# Changing a nanobody against ribosomal RNA small subunit methyltransferase G

This site on bacterial ribosomal RNA small subunit methyltransferase G posed a mixed chemical problem. Aspartates and an arginine lay beside hydrophobic side chains and exposed backbone, so a binder had to cover nonpolar surface without leaving buried polar groups unpaired.

Target sequence: MLSFLKNNFPITPEASEKLKIYIDTLKEWNGRFNLTSFDDDQLWEEVVESSVIFADTIADLQPVRSSFNLCDIGSGAGIPGMIIKIVMPDIQVDLIEATGKKAVFLSEIKKKLGLEGLEIVNKDAREFALRDKKLYNVATGRAFGKKFMKYAFSLVSPEGYVLYYSKKIKKGEFEREPDCVRDYGRASVLIWKNG

Starting nanobody: EVQLVESGGGVVQPGGSLRLSCAASGFTFSLHNMYWYRQAAGIERELIASINRGGYTFYVKSVKGRFTISRDNSENTMYLQMNSLRAEDTGLYYCATRDNVYTLDPDDVHWGQGTLVTVSS

Here is the predicted structure of the unmutated complex.
Amino acid sequence: MLSFLKNNFPITPEASEKLKIYIDTLKEWNGRFNLTSFDDDQLWEEVVESSVIFADTIADLQPVRSSFNLCDIGSGAGIPGMIIKIVMPDIQVDLIEATGKKAVFLSEIKKKLGLEGLEIVNKDAREFALRDKKLYNVATGRAFGKKFMKYAFSLVSPEGYVLYYSKKIKKGEFEREPDCVRDYGRASVLIWKNG
Amino acid sequence: EVQLVESGGGVVQPGGSLRLSCAASGFTFSLHNMYWYRQAAGIERELIASINRGGYTFYVKSVKGRFTISRDNSENTMYLQMNSLRAEDTGLYYCATRDNVYTLDPDDVHWGQGTLVTVSS
Repeated sequence: MLSFLKNNFPITPEASEKLKIYIDTLKEWNGRFNLTSFDDDQLWEEVVESSVIFADTIADLQPVRSSFNLCDIGSGAGIPGMIIKIVMPDIQVDLIEATGKKAVFLSEIKKKLGLEGLEIVNKDAREFALRDKKLYNVATGRAFGKKFMKYAFSLVSPEGYVLYYSKKIKKGEFEREPDCVRDYGRASVLIWKNG
Repeated sequence: EVQLVESGGGVVQPGGSLRLSCAASGFTFSLHNMYWYRQAAGIERELIASINRGGYTFYVKSVKGRFTISRDNSENTMYLQMNSLRAEDTGLYYCATRDNVYTLDPDDVHWGQGTLVTVSS
């Protein structure tokens, strides 16, 4: 919480309470189901702070609009997509996750927090991208692998964006270099505009 | 009451420079993200640059490398340094802030009155 505030990322009291419940629930489930490899003392930084930089980036990239949808590819335990939904409650979010027990965890968080406009899609991300025709303003990813980048672009509308978390920027990591990079010090958001 | 007052607009030749200012009052300036928008005749306002409360900046492609956004929290003032101005930069320039930085609701945005920039040969 303290390092999160030191980075000057405003979180409402309501969102802060929901994030605490999310983290506590993740700690409980991770002990049995191995939902993330992070230790309990790393969760706030590696889960929450690493995800809020996406919300900061999205707020800058989007024009002032009354509607917005996002898909989180390979969402896992909801990183970054669940955290983005908690801090941006008015957007529509689809969490794409192939693993059944991770999808059950995400559904439990949705129910526990009463989140509206959130859909858990228990499908392989490649299969979803090839078969579904729904398009998004933004597609987010973390650790989904560079070979899936073309599928991320297929899910995004012509003027939309693909956003990807990177702890260390490496030249040549992606076939197409990012159009922009938001550098937050310990991590960056890589940005591609579709079209 | 939130108030944003732009200044520094004027007439300038192509290739010239201008520095815009936005004086803010009625809120805790250092805790808010700040934005510059531009409106050309017959077009909707468009975001051109932003600076968040931590000092991280963003620029749209058409101004990146030519414009620099900055803030002075001790003076409650945001700036836009505009270099290498082009005819297409002509328009009303507005500063803005939001009540909640992570909302996309247009009703939560506060606007200044605008300052006119004219780039003509």

Numbering ran sequentially along each chain, without an antibody scheme. Every structure and effect reported here came from computational prediction, not measurement.

At the start, the binder's CDR2 residues Ser50 and Asn52 hydrogen-bonded to target Asp60 and Asp56, while Tyr102 and Leu104 in CDR3 lay on a hydrophobic patch around target Met88. Each step was made on, and compared with, the best design so far, called the incumbent.

## Step 1: Alanine in place of Arg53

Alanine in place of Arg53 in CDR2 gave a predicted gain and was kept. Arginine had touched target Asn8 and Pro10 and hydrogen-bonded to the Asn8 backbone. Alanine retained only Pro10, while binder Leu31 picked up target Phe4. The smaller side chain may have let the neighbouring loops settle differently.

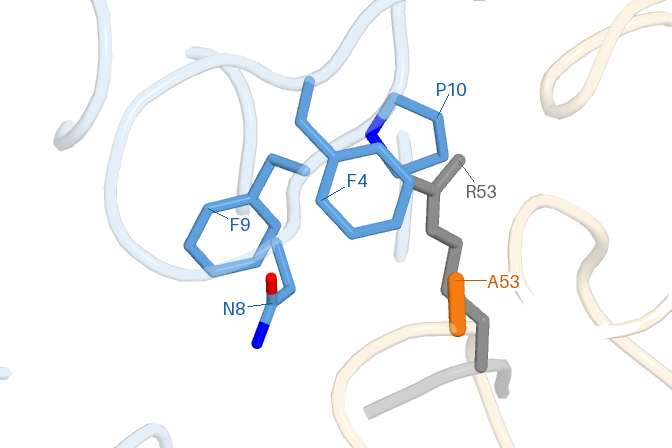
Alanine (orange) in place of Arg53 (gray), with target Phe4, Asn8, Phe9 and Pro10 in blue. In every panel, a dashed line is a polar contact in that particular model; some don't hold up in repeat predictions, and the text doesn't count them.

## Step 2: Threonine in place of Tyr102

With threonine in place of Tyr102 in CDR3, predicted affinity was far lower, so tyrosine stayed. It had hydrogen-bonded to the target's Pro10 backbone and contacted Val52, Ala55, Asp56, Val87 and Met88. The variant could not be placed reliably, suggesting that this arrangement depended on the ring's broad coverage.

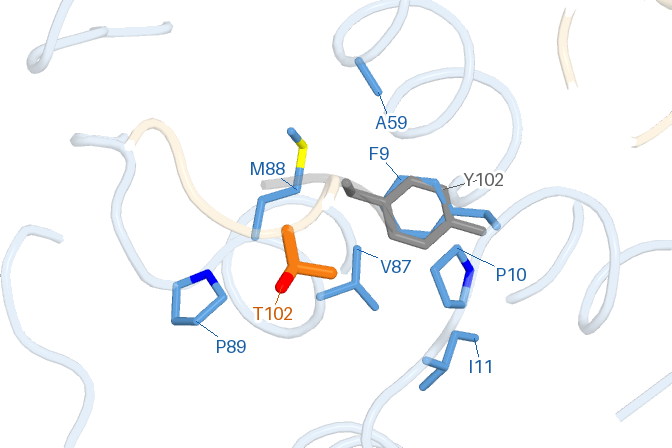
Threonine in place of Tyr102, with target Pro10, Val87 and Met88.

## Step 3: Isoleucine in place of Val109

Isoleucine in place of Val109 in CDR3 ranked about level and was not adopted. Both branched side chains rested against target Val64, and a new contact between binder Leu31 and target Leu2 brought no evident benefit.

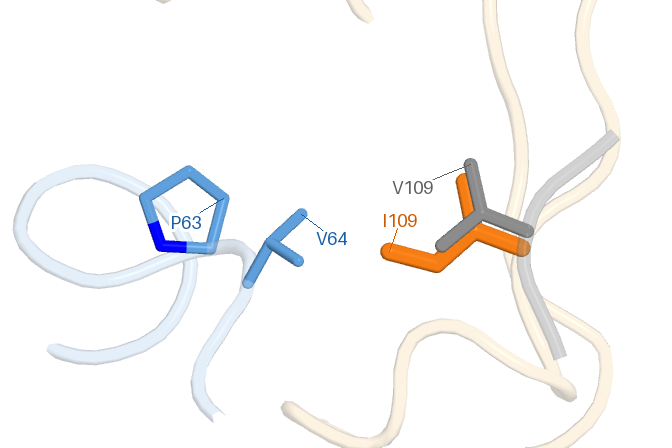
Isoleucine in place of Val109, beside target Pro63 and Val64.

## Step 4: Tryptophan, histidine and glutamate at 30, 52 and 57

Tryptophan in place of Ser30 in CDR1, with histidine in place of Asn52 and glutamate in place of Thr57 in CDR2, caused a large predicted loss and was dropped. Asn52 had hydrogen-bonded to target Asp56, whereas Ser30 and Thr57 only grazed target Phe4 and Arg182. Disturbing that bond was one possible cause, but no dependable complex emerged to confirm it.

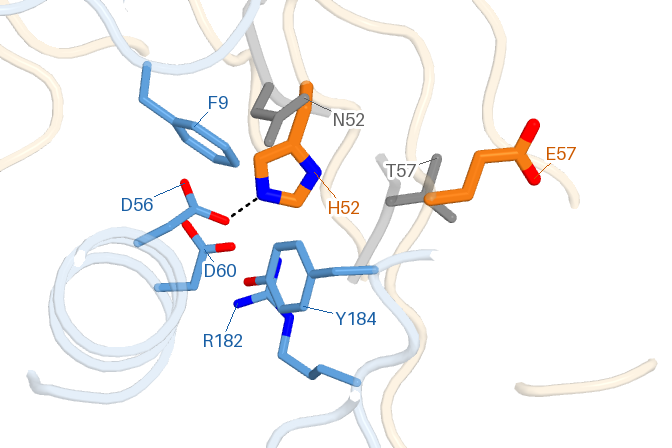
Histidine in place of Asn52 and glutamate in place of Thr57, with target Asp56, Asp60 and Arg182.

## Step 5: Tyrosine in place of Arg98

Tyrosine in place of Arg98 in CDR3 ranked far lower and was discarded. Arginine had touched target Ala59 and hydrogen-bonded to its backbone. A rigid ring perhaps could not reproduce that flexible reach, although the variant's placement was uncertain.

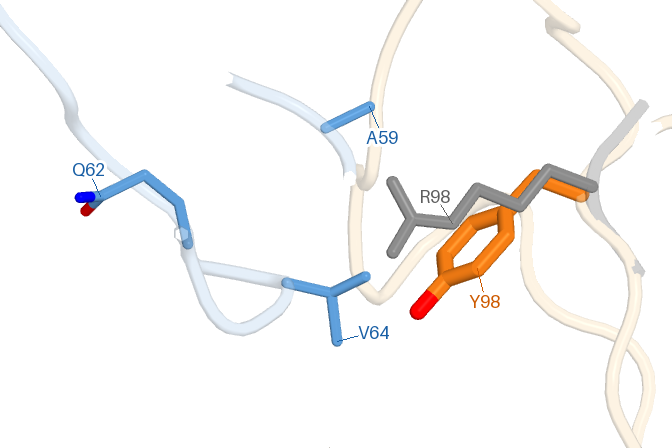
Tyrosine in place of Arg98, overlaid on the incumbent's pose near target Ala59, Gln62 and Val64.

## Step 6: Leucine in place of Asp99

Leucine in place of Asp99 in CDR3 was predicted to diminish binding sharply, and aspartate remained. It had only brushed target Leu2, and the variant had no reliable pose, so contacts did not explain the loss. Aspartate may have supported the loop's own shape.

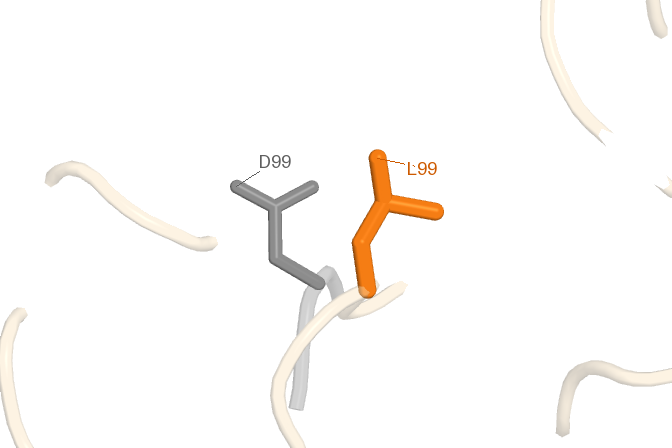
Leucine in place of Asp99, overlaid on the incumbent's pose, with no target residue near enough to draw.

## Step 7: Phenylalanine in place of Leu104

Predicted affinity was much lower with phenylalanine in place of Leu104, so the incumbent stood. This CDR3 leucine had nestled against target Gln62, Phe68 and Met88, its backbone bonded to that of Arg65. The variant found no convincing fit, suggesting that a larger, flat ring was a poor substitute despite being hydrophobic.

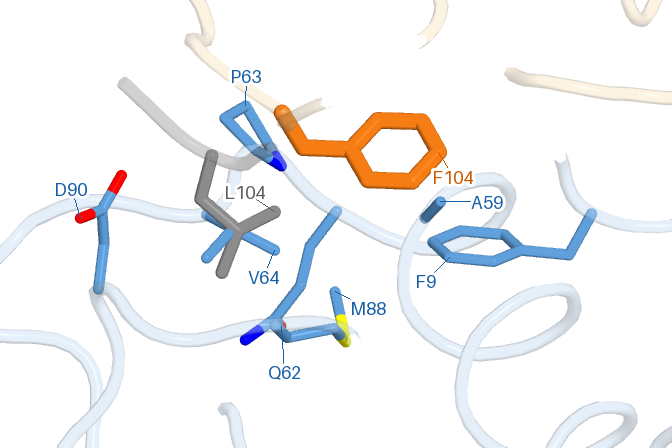
Phenylalanine in place of Leu104, with target Ala59, Gln62 and Met88.

## Step 8: Arginine, leucine and threonine at 32, 58 and 102

Arginine in place of His32, leucine in place of Phe58 and threonine in place of Tyr102 together ranked higher and became the incumbent. In CDR1, His32 had touched target Leu2, but arginine had no steady partner. In CDR2, leucine kept phenylalanine's contact with target Arg182 while releasing Asp60 and Leu61. In CDR3, threonine traded tyrosine's broad footprint for target Phe9.

The whole binder shifted. Its Lys61 reached target Asp179, and its Val101 gained target Phe9 and Ala59, while its Leu31, Leu47 and Ala53 left target Phe4, Asp60 and Pro10, respectively. Threonine alone had brought a large predicted loss in step 2, so its effect apparently depended on one or both companions.

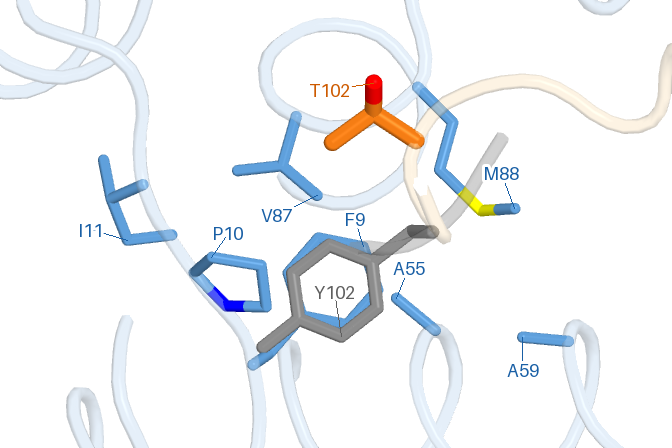
Threonine in place of Tyr102, with target Phe9, Pro10, Ala55 and Met88.

## Step 9: Threonine in place of Pro106

Threonine in place of Pro106 in CDR3 left predicted affinity essentially unchanged and was not kept. Proline had leaned on target Val64, whereas threonine just skimmed Pro63, so that particular contact seemed dispensable.

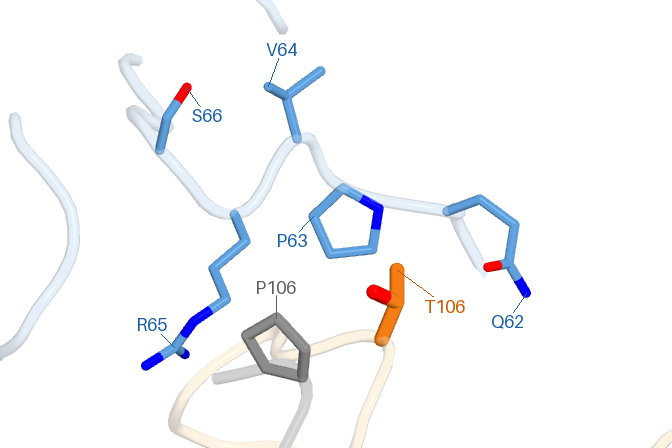
Threonine in place of Pro106, along the target loop from Gln62 to Ser66.

## Step 10: Asparagine in place of Asp105

Asparagine in place of Asp105 made no real difference to the ranking, and aspartate stayed. Neither residue at this CDR3 position held a steady target contact, which probably explained why the charge mattered little.

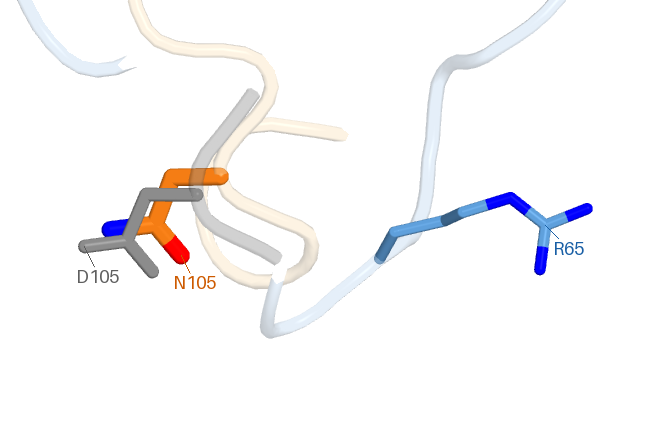
Asparagine in place of Asp105, near target Arg65.

## Step 11: Lysine, phenylalanine and leucine at 33, 54 and 59

Lysine in place of Asn33, phenylalanine in place of Gly54 and leucine in place of Tyr59 ranked far lower and were rejected. Asn33 in CDR1 had hydrogen-bonded to target Asp56. In CDR2, Gly54 had shared a backbone hydrogen bond with target Asn7, and Tyr59 had scarcely met target Cys180. A lost bond or a crowded turn was plausible, but with no trustworthy pose neither could be singled out.

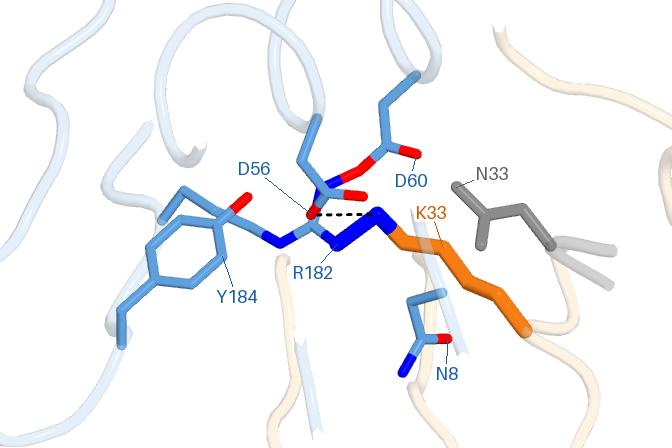
Lysine in place of Asn33, with target Asn8, Asp56, Asp60 and Arg182.

## Step 12: Arginine in place of Ala53

Arginine in place of Ala53 was predicted to boost binding greatly and was carried forward. Alanine had hardly reached target Asn7. Arginine stretched from CDR2 along target Asn7, Asn8, Phe9 and Pro10 and hydrogen-bonded to the Lys6 backbone, a role suited to a long chain with a donor-rich tip. This reversed step 1, probably because the shifted binder now presented arginine to that segment more favorably.

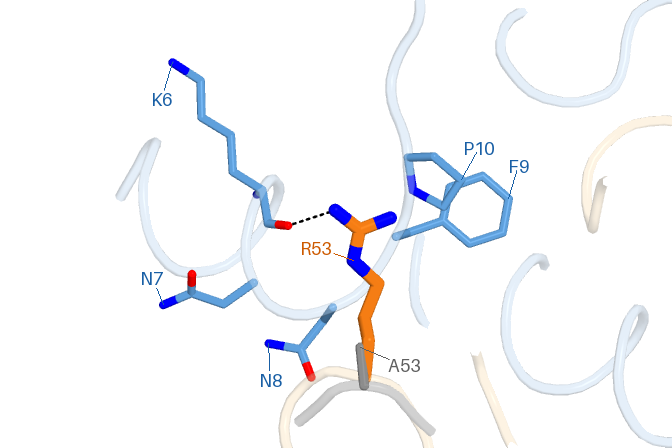
Arginine in place of Ala53, beside target Lys6 through Pro10.

## Step 13: Lysine in place of Leu58

Lysine in place of Leu58 in CDR2 produced a large predicted loss and was set aside. Leucine had sat against target Cys180 and Arg182. A positive charge beside that arginine was a likely problem, though the variant's binding geometry was unresolved.

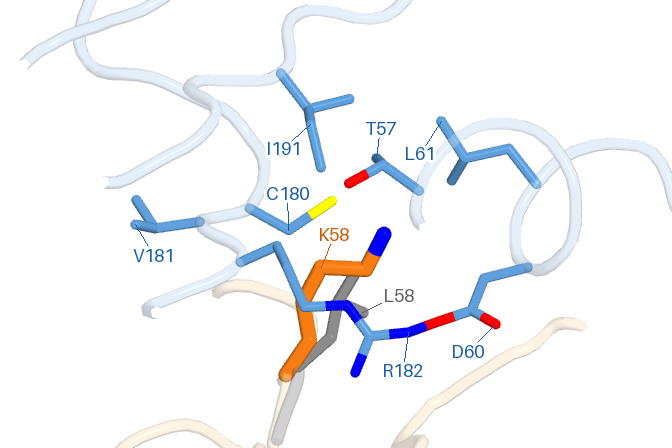
Lysine in place of Leu58, overlaid on the incumbent's pose near target Asp60, Cys180 and Arg182.

## Step 14: Arginine, tyrosine and serine at 33, 102 and 105

With arginine in place of Asn33, tyrosine in place of Thr102 and serine in place of Asp105, predicted affinity was lower, and the incumbent held. Arg33 replaced a hydrogen bond to target Asp56 with salt bridges to Asp56 and Asp60 and a bond to the Asn8 backbone, but approached the target's positive Arg182. Binder position 102 moved from target Phe9 to Pro10 and Thr12, and binder Ser105 grazed target Arg65.

Despite some new contacts elsewhere, binder Tyr35, Ser50 and Lys61 lost hydrogen bonds to target Asp60, Arg182 and Asp179, respectively. The salt bridges apparently did not offset the combined disruption.

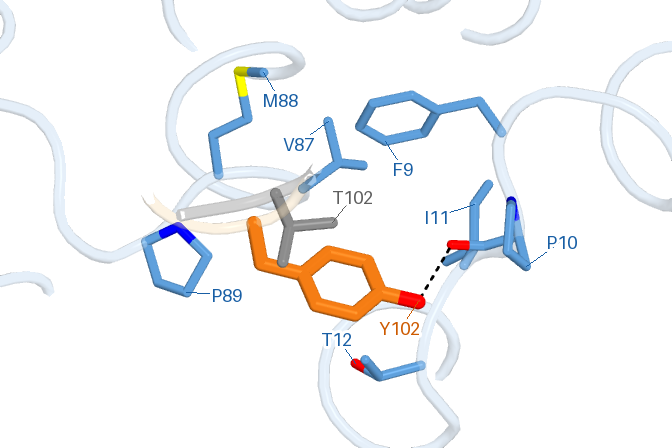
Tyrosine in place of Thr102, with target Phe9, Pro10 and Thr12.

## Step 15: Glutamine, phenylalanine and leucine at 54, 101 and 106

Glutamine in place of Gly54, phenylalanine in place of Val101 and leucine in place of Pro106 ranked much lower and were not retained. Glutamine exchanged glycine's backbone bond to target Asn7 for a bond to Asn8. Phenylalanine kept target Phe9 and Pro10, left Ala59, and spread onto Ile11, Val52, Ala55, Asp56 and Val87. Leucine met target Pro63 and Arg65, where proline had spanned Val64 to Ser66.

Meanwhile, binder Asn52 lost its hydrogen bonds to target Asn8 and Asp56. The added bulk may have displaced CDR2 from its polar partners.

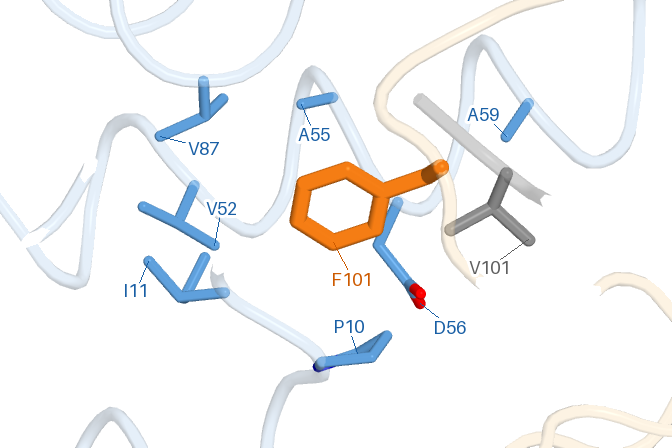
Phenylalanine in place of Val101, with target Pro10, Ile11, Asp56 and Val87.

## Step 16: Leucine, proline and isoleucine at 51, 101 and 102

Leucine in place of Ile51, proline in place of Val101 and isoleucine in place of Thr102 brought a steep predicted loss and were dropped. Position 51 in CDR2 lost a marginal contact with target Arg182. Proline kept target Pro10 but gave up Phe9 and Ala59, while Ile102 stayed on target Phe9. Binder Asn33 also lost its bond to target Asp56, and binder Leu104 left target Ala59. Proline's constrained backbone might have reshaped CDR3, but it was not tested alone.

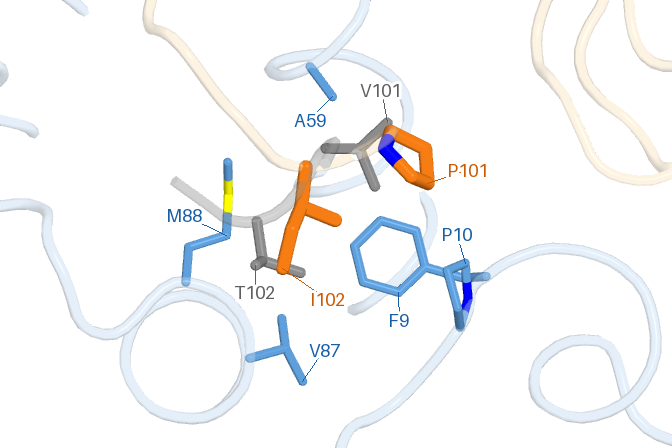
Isoleucine in place of Thr102 and proline in place of Val101, with target Phe9, Pro10 and Ala59.

## Step 17: Tyrosine in place of Thr102

Tyrosine in place of Thr102, on its own, lowered predicted affinity, so threonine remained. The ring left target Phe9 for Pro10, Ala55, Asp56, Ala59, Val87 and Met88, adding a hydrogen bond to Asp56. However, binder Asn52 lost its bond to target Asn8, and binder Arg53 and Gly54 both lost target Asn7. In this background, a broader CDR3 footprint seemed to come at CDR2's expense.

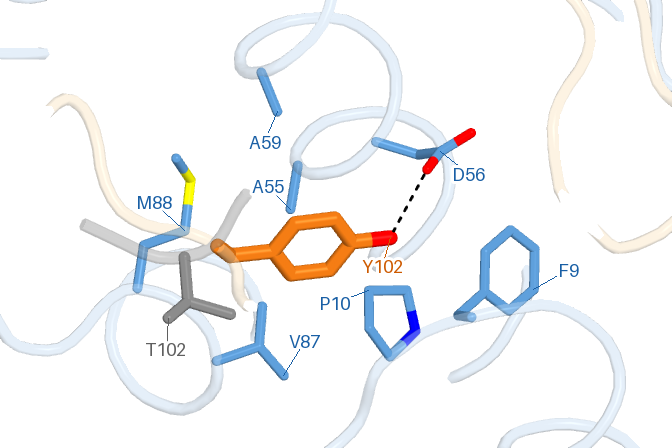
Tyrosine in place of Thr102, with target Phe9, Asp56, Val87 and Met88.

## Step 18: Isoleucine in place of Thr102

Isoleucine in place of Thr102 ranked on a par with the incumbent and was not adopted. It kept target Phe9 and added Pro10, while binder Pro106 lost target Arg65. A compact, branched shape therefore appeared to matter more here than threonine's hydroxyl.

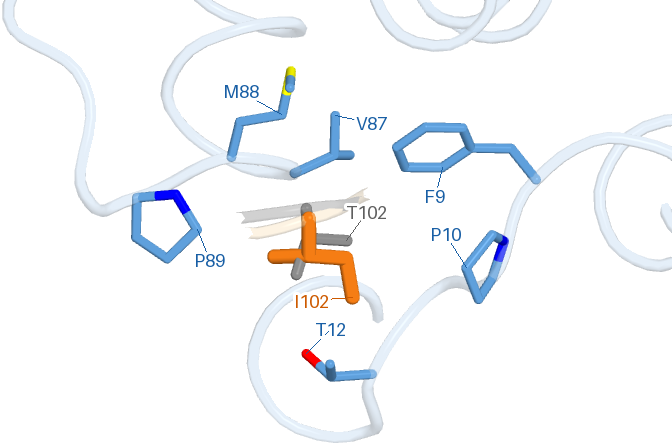
Isoleucine in place of Thr102, with target Phe9, Pro10 and Thr12.

## The final design and what the target favored

The best design came from step 12 and ranked far higher than the start, with a confidently predicted interface. Because Arg53 had been restored, its net changes were arginine in place of His32, leucine in place of Phe58 and threonine in place of Tyr102.

Final nanobody: EVQLVESGGGVVQPGGSLRLSCAASGFTFSLRNMYWYRQAAGIERELIASINRGGYTLYVKSVKGRFTISRDNSENTMYLQMNSLRAEDTGLYYCATRDNVTTLDPDDVHWGQGTLVTVSS

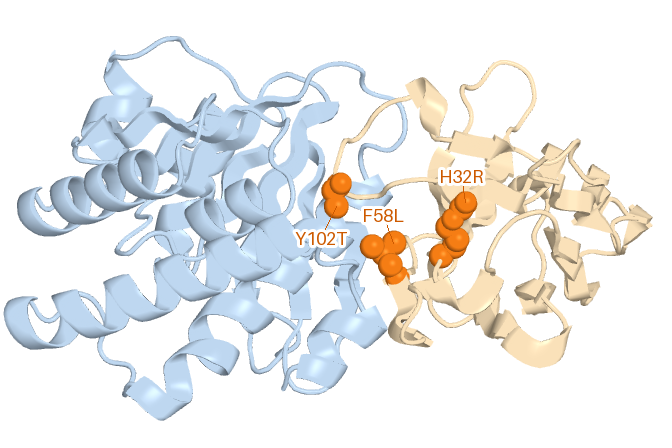
The final complex, with the target pale blue, the binder pale orange and side chains that differ from the start as orange spheres.

The predictions favored neutral hydrogen-bonding side chains facing the target's aspartates: binder Asn33 and Asn52 at target Asp56, and binder Tyr35 and Ser50 at target Asp60. In the final pose, the binder's long Arg53 and small Gly54 followed target Lys6 to Pro10, its nonpolar Leu58 covered target Cys180 and Arg182, and its framework Lys61 formed a salt bridge with target Asp179.

In CDR3, the predictions favored modest, branched side chains (Val101, threonine or isoleucine at 102, and Leu104) across target Phe9, Pro10, Ala59, Phe68 and Met88. Arg98 and Asp99 were preferred to the replacements tried, while positions 105, 106 and 109 each tolerated a single change.

The predictions argued against lysine at binder position 58, phenylalanine at 104, and changes that added contact while breaking existing hydrogen bonds. Preferences at 53 and 102 reversed as the surrounding design changed, so they deserved retesting whenever the modelled pose moved.